# Tuning an antibody against UPF0122 protein HMPREF9630_02027

The target, UPF0122 protein HMPREF9630_02027 from Peptostreptococcaceae: MEIKKILEINELLDIYGDLLTVKQRQVMNLYYEEDLSLGEISEELNVSRQAVYDTAKKSEQLLYSYEKSLGVRNTGLKNKNFKEKLIAYLISFEDKYSNSLTQDELIDIKKITEFCKESLI

The starting antibody Fv: VH: QVQLVQSGAEVKKPGSSVKVSCKASGYTFTDYSISWVRQAPGQGLEYLGYINPASGTTNYNDKFKGRVTITADKSTSTAYMELSSLRSEDTAVYYCARGRPGNRPSGFHVWGQGTMVTVSS VL: DVVMTQSPLSLPVTLGQPASISCRSSQSLVSSNGIRLLYWFQQRPGQSPRRLIYKASKRLYGVPDRFSGSGSGTDFTLKISRVEAEDVGVYYCMQSLQTPPTFGQGTKLEIK

Backbone model:
């Protein structure tokens, strides 16, 4: 299994996991987050290996369908990029004008910069 | 039943080497990485490195640079950790643990029983 | 390397009472995607470590709900709402954001 797919599914589970059934979410968490093999999940849940595989496969398809329809992950990536650019502009502004600003203005710029760094948009 | 079974305890002299085995069963050996972690008596846990058995790719903690070698034998589903130039500070229980393959260690869900290595003159 | 500092290192607790273990890191454990790459492990006497919590607050399957993880940035906490006899052991936090992964010193939980 590709590492890229594992990371991608983990992100989609964080966003859309509550839209899955309880059984689907359980299987997906065990497989993609807790790193159990299909055989280990089969034993833990007392269901066939094929049933585990089918549940995981269906759940993957649902997660991708949700992202295709809703785009929450893509919007989050765009917001993160805007946040990074804004922080870069604030740092550049501070560096460029630090000798022209009062102490209070420097404190205010630093507060804004720190607020942006701590934001979870 | 998924298991990681390690080789038995060893008593070694300073300057020698030790090679600990970790035999995997109950899952497809090449689908997961094997990491090595040690625990000195009464102390915490310390990461040594990992191997991806499918590719033979390894990663080592720089603290042990040149002294640790991690290998895998796909035909026997066994990983090995060799620590050379042993010192008294290397006295510890050595664990193998299964994770997902990748650029960095992950998982640590399934652990071996541990192998005590004692280094004394 | 990221330094992980646990407190307390020894934690005697009366059965049925809450317990709280602190873990502080020398660097933020929040990834660029906002994921907190902090784990909690339990090591019962004479046993190998067992993973309890991943992503700072998510319990592994089969871990009782009396265990909860919280925190962000550099400051994280494991809580046990009502300590049971089976909870005796050493608890470790671990970060996996930076290579190599590093563990706290451990907190030994004992029943008074």
């Amino acid at each position: 299994m590709e590492i890229k797919k594992i990371l991608e599914i983990n992100e989609l589970l964080d966003i859309y996991g509550d839209l899955l059934t309880v059984k689907q979410r359980q299987v997906m968490n065990l497989y993609y987050e807790e790193d159990l093999s299909l055989g280990e999940i089969s034993e833990e849940l007392n269901v066939s290996r094929q049933a585990v595989y089918d549940t995981a496969k269906k759940s993957e398809q649902l997660l991708y369908s949700y992202e295709k329809s809703l785009g929450v992950r893509n919007t989050g990536l765009k917001n993160k990029n805007f946040k990074e650019k804004l922080i870069a502009y604030l740092i550049s502004f501070e560096d460029k004008y630090s000798n022209s600003l009062t102490q209070d203005e420097l404190i205010d710029i630093k507060k804004i910069t720190e607020f942006c760094k701590e934001s979870l948009i | 039943q998924v298991q990681l079974v390690q080789s038995g305890a060893e008593v070694k002299k300073p300057g020698s080497s030790v090679k600990v085995s970790c035999k995997a069963s109950g899952y497809t050996f090449t689908d997961y990485s094997i990491s090595w972690v040690r625990q000195a008596p009464g102390q915490g846990l310390e990461y040594l490195g990992y191997i991806n058995p499918a590719s033979g790719t390894t990663n080592y903690n720089d603290k042990f640079k040149g002294r640790v070698t991690i290998t895998a034998d796909k035909s026997t589903s066994t990983a090995y950790m060799e620590l050379s130039s042993l010192r008294s500070e290397d006295t510890a229980v050595y664990y193998c643990a299964r994770g997902r393959p990748g650029n960095r260690p992950s998982g640590f869900h399934v652990w071996g029983q541990g192998t005590m290595v004692t280094v004394s003159s | 390397d990221v330094v992980m500092t646990q407190s307390p290192l020894s934690l005697p607790v009366t059965l049925g009472q809450p317990a709280s273990i602190s873990c502080r890191s020398s660097q933020s454990l929040v990834s660029s995607n906002g994921i907190r790459l902090l784990y909690w492990f339990q090591q019962r006497p004479g046993q190998s470590p067992r993973r309890l919590i991943y992503k700072a607050s998510k319990r592994l399957y089969g871990v009782p709900d009396r265990f909860s993880g919280s925190g962000s940035g550099t400051d994280f906490t494991l809580k046990i709402s009502r300590v049971e006899a089976e909870d005796v052991g050493v608890y470790y936090c671990m970060q996996s954001l930076q290579t190599p992964p590093t563990f706290g010193q451990g907190t030994k939980l004992e029943i008074k």

The site is acidic, centred on target E33, E34 and D35, where a helix runs into a loop, with D14, E40 and E44 also facing the antibody. Antibody residues are marked heavy or light and numbered sequentially along each chain; unmarked residues are the target's.

All structures and binding effects here are computed, not measured. Each candidate is built on and compared with the reference, the best design so far.

## Heavy P101K and light L60F

Problem: Does heavy P101K with light L60F enhance binding?

Solution: Yes, predicted binding improves greatly, making this the reference. In CDR-H3, proline only grazes I3, whereas lysine hydrogen-bonds to the backbone of Y31, D35 and L36. The pose shifts, and heavy R104 gains a salt bridge to D35. Light 60, in CDR-L2, rests against E34 either way. The contacts point to the lysine, but neither mutation is tested alone.

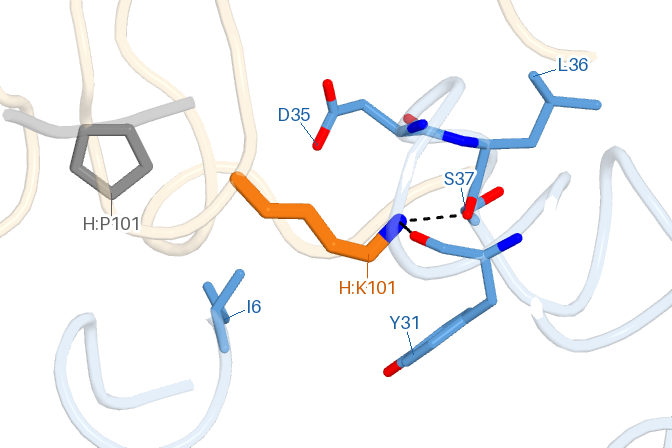
Heavy P101K near Y31, D35 and L36, with the old binder laid onto the new pose (old side chain gray, new orange, target blue). Each close-up shows one of several predicted models, with close polar atoms joined by dashes; the text follows the consensus of the predictions, so the two can differ.

## Heavy R100K and light R59N/Y61A

Problem: Does heavy R100K with light R59N/Y61A lose affinity?

Solution: Yes, predicted affinity falls. Heavy 100 keeps its charge but loses its D35 salt bridge and E33 backbone hydrogen bond. Alanine at light 61 gives up the ring's packing against L30, E44 and L45, while light 59 stays peripheral. Either loss could matter.

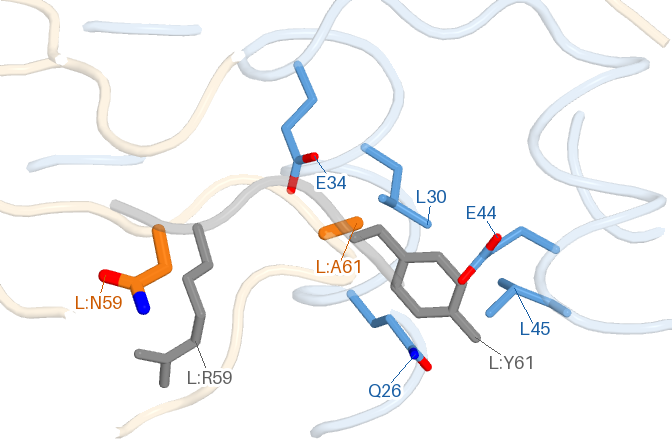
Light R59N/Y61A near L30, E34, E44 and L45.

## Heavy R104N

Problem: What's the binding outcome of heavy R104N?

Solution: A predicted reduction. This CDR-H3 arginine lies against I3 and pairs with D35; asparagine makes no lasting contact. Reach and positive charge probably both help here.

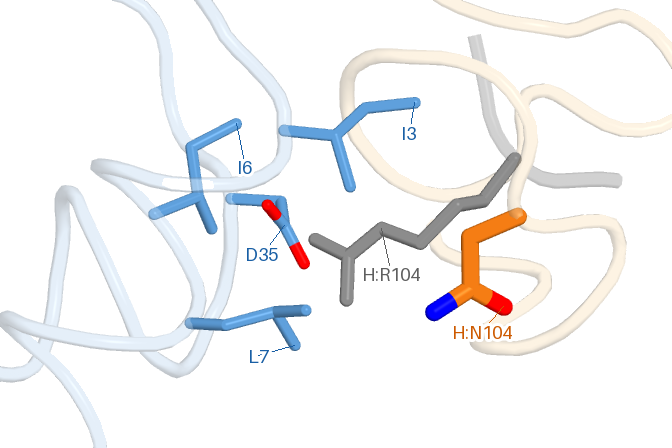
Heavy R104N near I3, I6 and D35.

## Light I35Y

Problem: If we swap in light I35Y, does the antibody hold on any differently?

Solution: Yes, it is predicted to hold on better and becomes the reference. Isoleucine in CDR-L1 has no stable partner, while tyrosine leans on D14 and hydrogen-bonds to it. A longer side chain with a donor appears to suit this carboxylate.

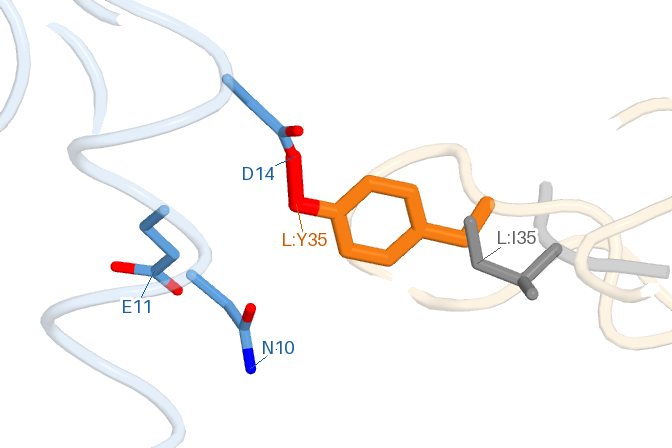
Light I35Y near N10, E11 and D14.

## Heavy H109R and light Y35N/Y61S

Problem: Is heavy H109R with light Y35N/Y61S likely to gain or lose affinity?

Solution: It is expected to lose affinity. The CDR-H3 arginine adds a salt bridge to E40, but light 35 releases D14 and light 61 loses its packing. The pose shifts, and heavy-chain hydrogen bonds to E33 and D35 disappear. Together, these losses seem to outweigh the new bridge.

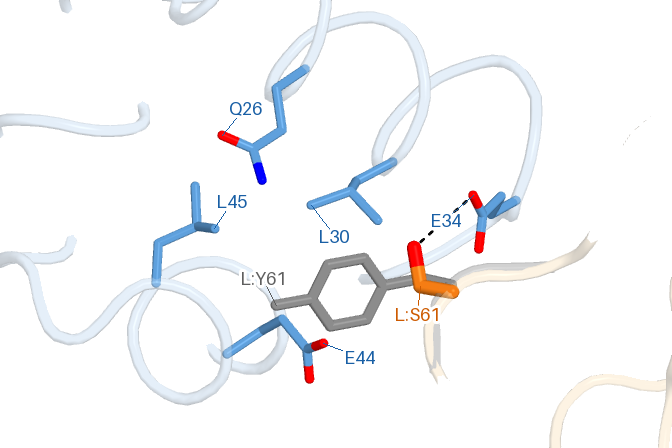
Light Y61S near L30, E44 and L45.

## Heavy K101R

Problem: Does heavy K101R enhance binding?

Solution: No, predicted binding is about the same, so lysine stays. Arginine trades a hydrogen bond to L36 for bonds to Y31, still lying against Y31 and D35. Either long, positive side chain appears to fit.

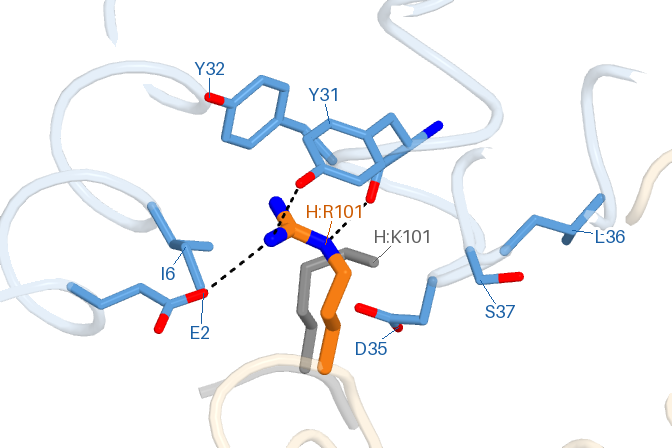
Heavy K101R near Y31, D35 and L36.

## Heavy H109R and light Y35H/Y54F

Problem: Does heavy H109R with light Y35H/Y54F lose affinity?

Solution: No, it gains predicted affinity and becomes the reference. Heavy 109 keeps its L36 contact and adds salt bridges to E40 and E44. This time light 35 retains its D14 hydrogen bond, through histidine. Light 54, in the framework, loses its bond to E33 but still covers E33 and E34. Charge pairing plausibly drives the gain, though no mutation is isolated.

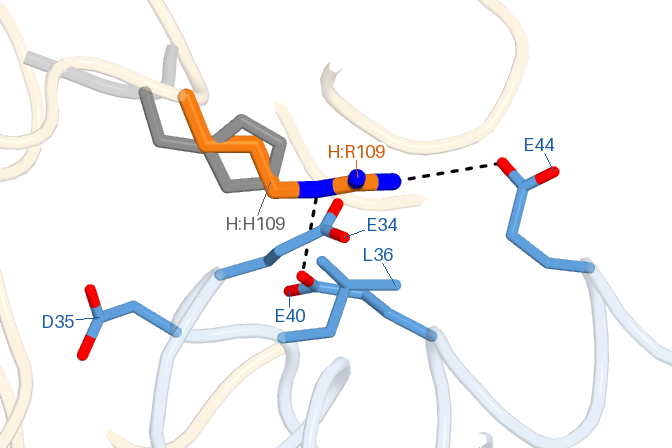
Heavy H109R near L36, E40 and E44.

## Heavy Y32F

Problem: What's the binding outcome of heavy Y32F?

Solution: No meaningful shift is predicted, and tyrosine stays. This CDR-H1 ring loses its hydrogen bonds to the D35 and S37 backbone but nestles against both residues, suggesting the hydroxyl is dispensable.

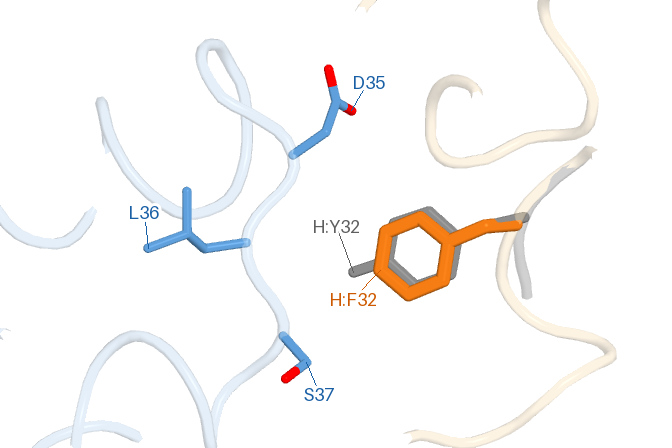
Heavy Y32F near D35, L36 and S37.

## Light H35I/F54Y/Y61S

Problem: With light H35I/F54Y/Y61S swapped in, does the antibody hold on any differently?

Solution: Yes, its predicted hold is far weaker. Light 35 loses the D14 bond, and serine at light 61 leaves L30, E44 and L45. Salt bridges from heavy R104 and heavy R109, to D35 and E44 respectively, also break. Added hydrogen bonds from light Y54 to E33 and light S61 to E34 apparently cannot compensate.

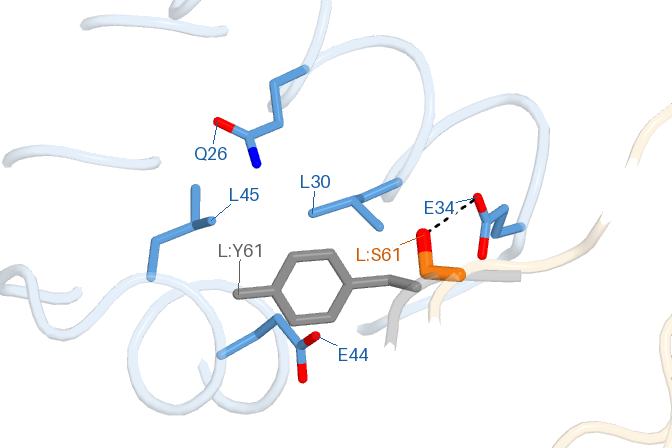
Light Y61S near L30, E34 and L45.

## Heavy R109I and light R59W

Problem: Is heavy R109I with light R59W likely to gain or lose affinity?

Solution: A large loss is expected. Isoleucine touches D35 instead of L36 and cannot pair with E40 or E44. Light 59 only skims E34 before and after, so the missing bridges are the likelier cause, although both mutations remove positive charge.

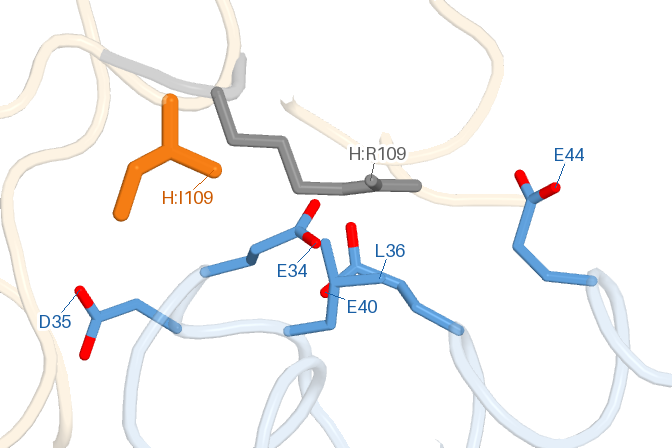
Heavy R109I near D35, L36, E40 and E44.

## Heavy K101P and light Y61S

Problem: Does heavy K101P with light Y61S enhance binding?

Solution: No, it sharply reduces predicted binding. Proline, lacking both a backbone NH and lysine's amine, meets I6 but forfeits the hydrogen bonds to D35 and L36. The pose shifts, heavy R104 leaves I3 and D35, and light 61 again loses its packing. Both mutations may contribute.

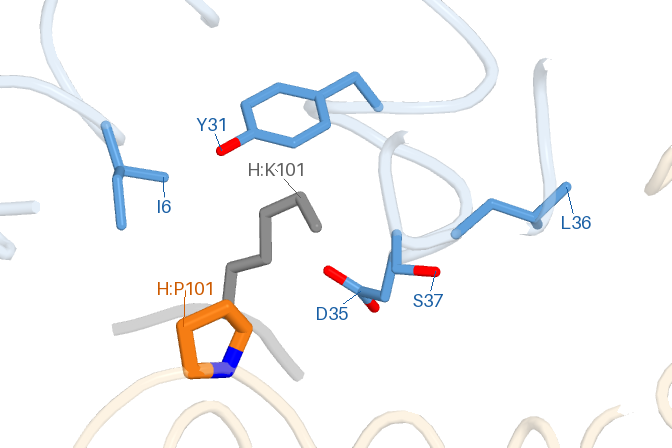
Heavy K101P near I6, D35 and L36.

## Heavy Y27H/R100L

Problem: Does heavy Y27H/R100L lose affinity?

Solution: Yes, modelled affinity drops. Leucine still touches D35 but supplies neither the salt bridge nor the E33 backbone bond, echoing lysine at this position. Heavy 27, in CDR-H1, loses only a glancing contact with E40, so the missing arginine probably matters more.

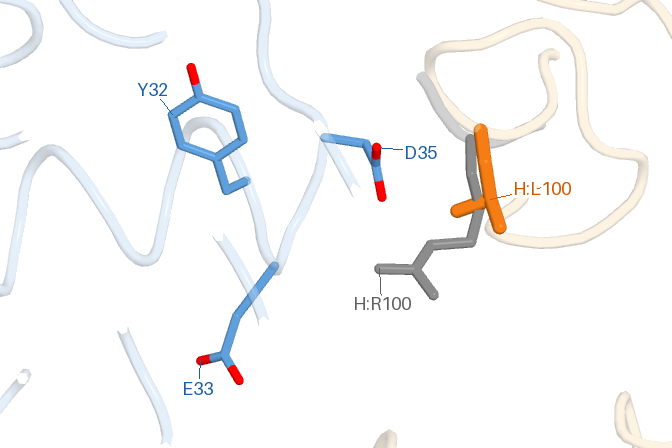
Heavy R100L near E33 and D35.

## Heavy Y32T and light K55Q

Problem: What's the binding outcome of heavy Y32T with light K55Q?

Solution: A large predicted reduction. In the reference, heavy Y32 sits against D35, and light K55 in CDR-L2 pairs with E33. Removing the ring or the charge could be responsible, but this candidate cannot be placed reliably on the target, so its contacts offer no explanation.

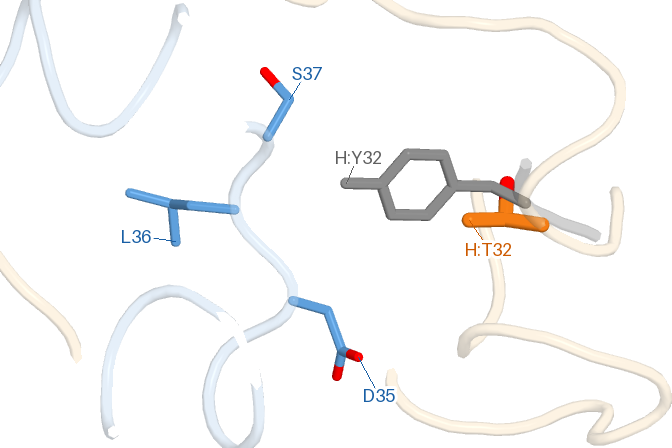
Heavy Y32T near D35, L36 and S37, with the candidate laid onto the reference's pose.

## Light K58Y/F60R/Y61S

Problem: If we swap in light K58Y/F60R/Y61S, does the hold change?

Solution: Yes, the computed hold weakens greatly. In CDR-L2, light 58 escapes the like charge of R25 but loses its E33 salt bridge. Arginine at light 60 scarcely reaches E34, despite their opposite charges. Light 61 exchanges its packing and E34 bond for a hydrogen bond to E44. The damage may be spread across the loop.

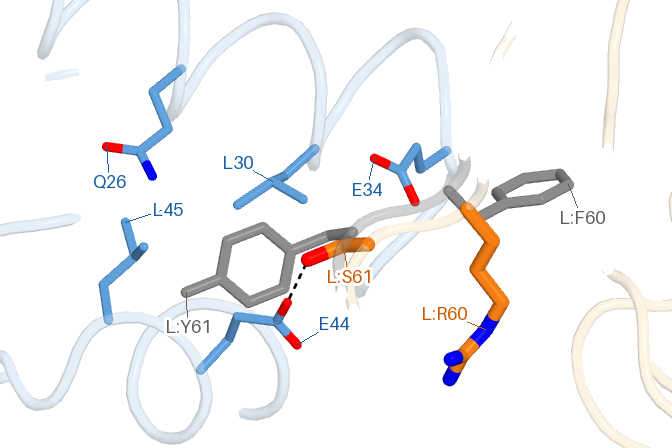
Light F60R/Y61S near L30, E34, E44 and L45.

## Heavy R100T/K101T/R109L

Problem: Is heavy R100T/K101T/R109L likely to gain or lose affinity?

Solution: It is predicted to lose a great deal. Some packing against D35 and L36 survives, but these shorter, neutral side chains give up salt bridges to D35, E40 and E44 and bonds to the target backbone. Heavy R104 also loses its bridge. Packing alone seems insufficient for CDR-H3.

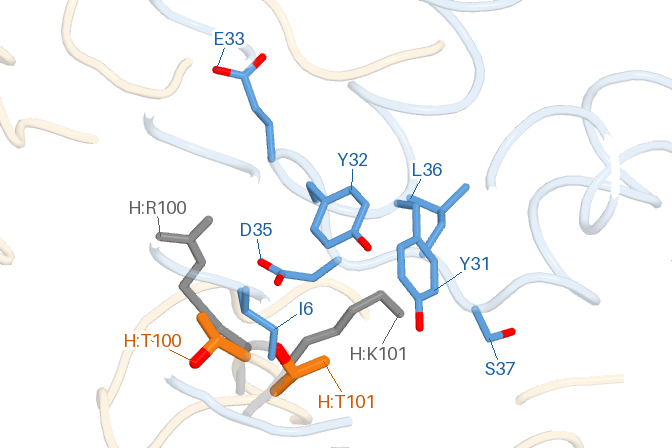
Heavy R100T/K101T near Y31, E33, D35 and L36.

## What the target wants

The best design overall carries heavy P101K/H109R and light I35H/Y54F/L60F, and its predicted binding is far better than the start's.

Its sequence: VH: QVQLVQSGAEVKKPGSSVKVSCKASGYTFTDYSISWVRQAPGQGLEYLGYINPASGTTNYNDKFKGRVTITADKSTSTAYMELSSLRSEDTAVYYCARGRKGNRPSGFRVWGQGTMVTVSS VL: DVVMTQSPLSLPVTLGQPASISCRSSQSLVSSNGHRLLYWFQQRPGQSPRRLIFKASKRFYGVPDRFSGSGSGTDFTLKISRVEAEDVGVYYCMQSLQTPPTFGQGTKLEIK

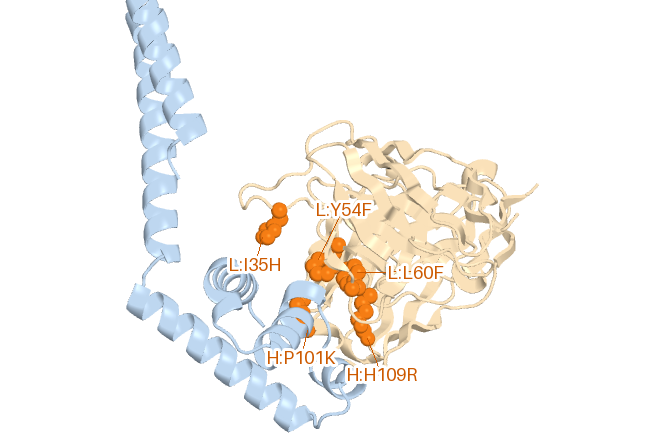
The final complex, with the target pale blue, the antibody pale orange and side chains that differ from the start as orange spheres.

The predictions favor long, positive side chains in CDR-H3: arginine at heavy 100 and 104 for D35, lysine or arginine at heavy 101 for the nearby backbone, and arginine at heavy 109 for E40 and E44. Heavy R98 and light R51 also make contacts but are never varied.

They also favor an aromatic ring at heavy 32, tyrosine or histidine at light 35 to reach D14, lysines at light 55 and 58 facing E33, and rings at light 54 and 60 against E34. Light 61 appears to need tyrosine's bulk over L30, E44 and L45: every candidate that shrinks it fares worse, though each carries other mutations too.

The changes to avoid, on these predictions, are proline at heavy 101, neutralizing the salt-bridging residues, and trading interface rings for small side chains.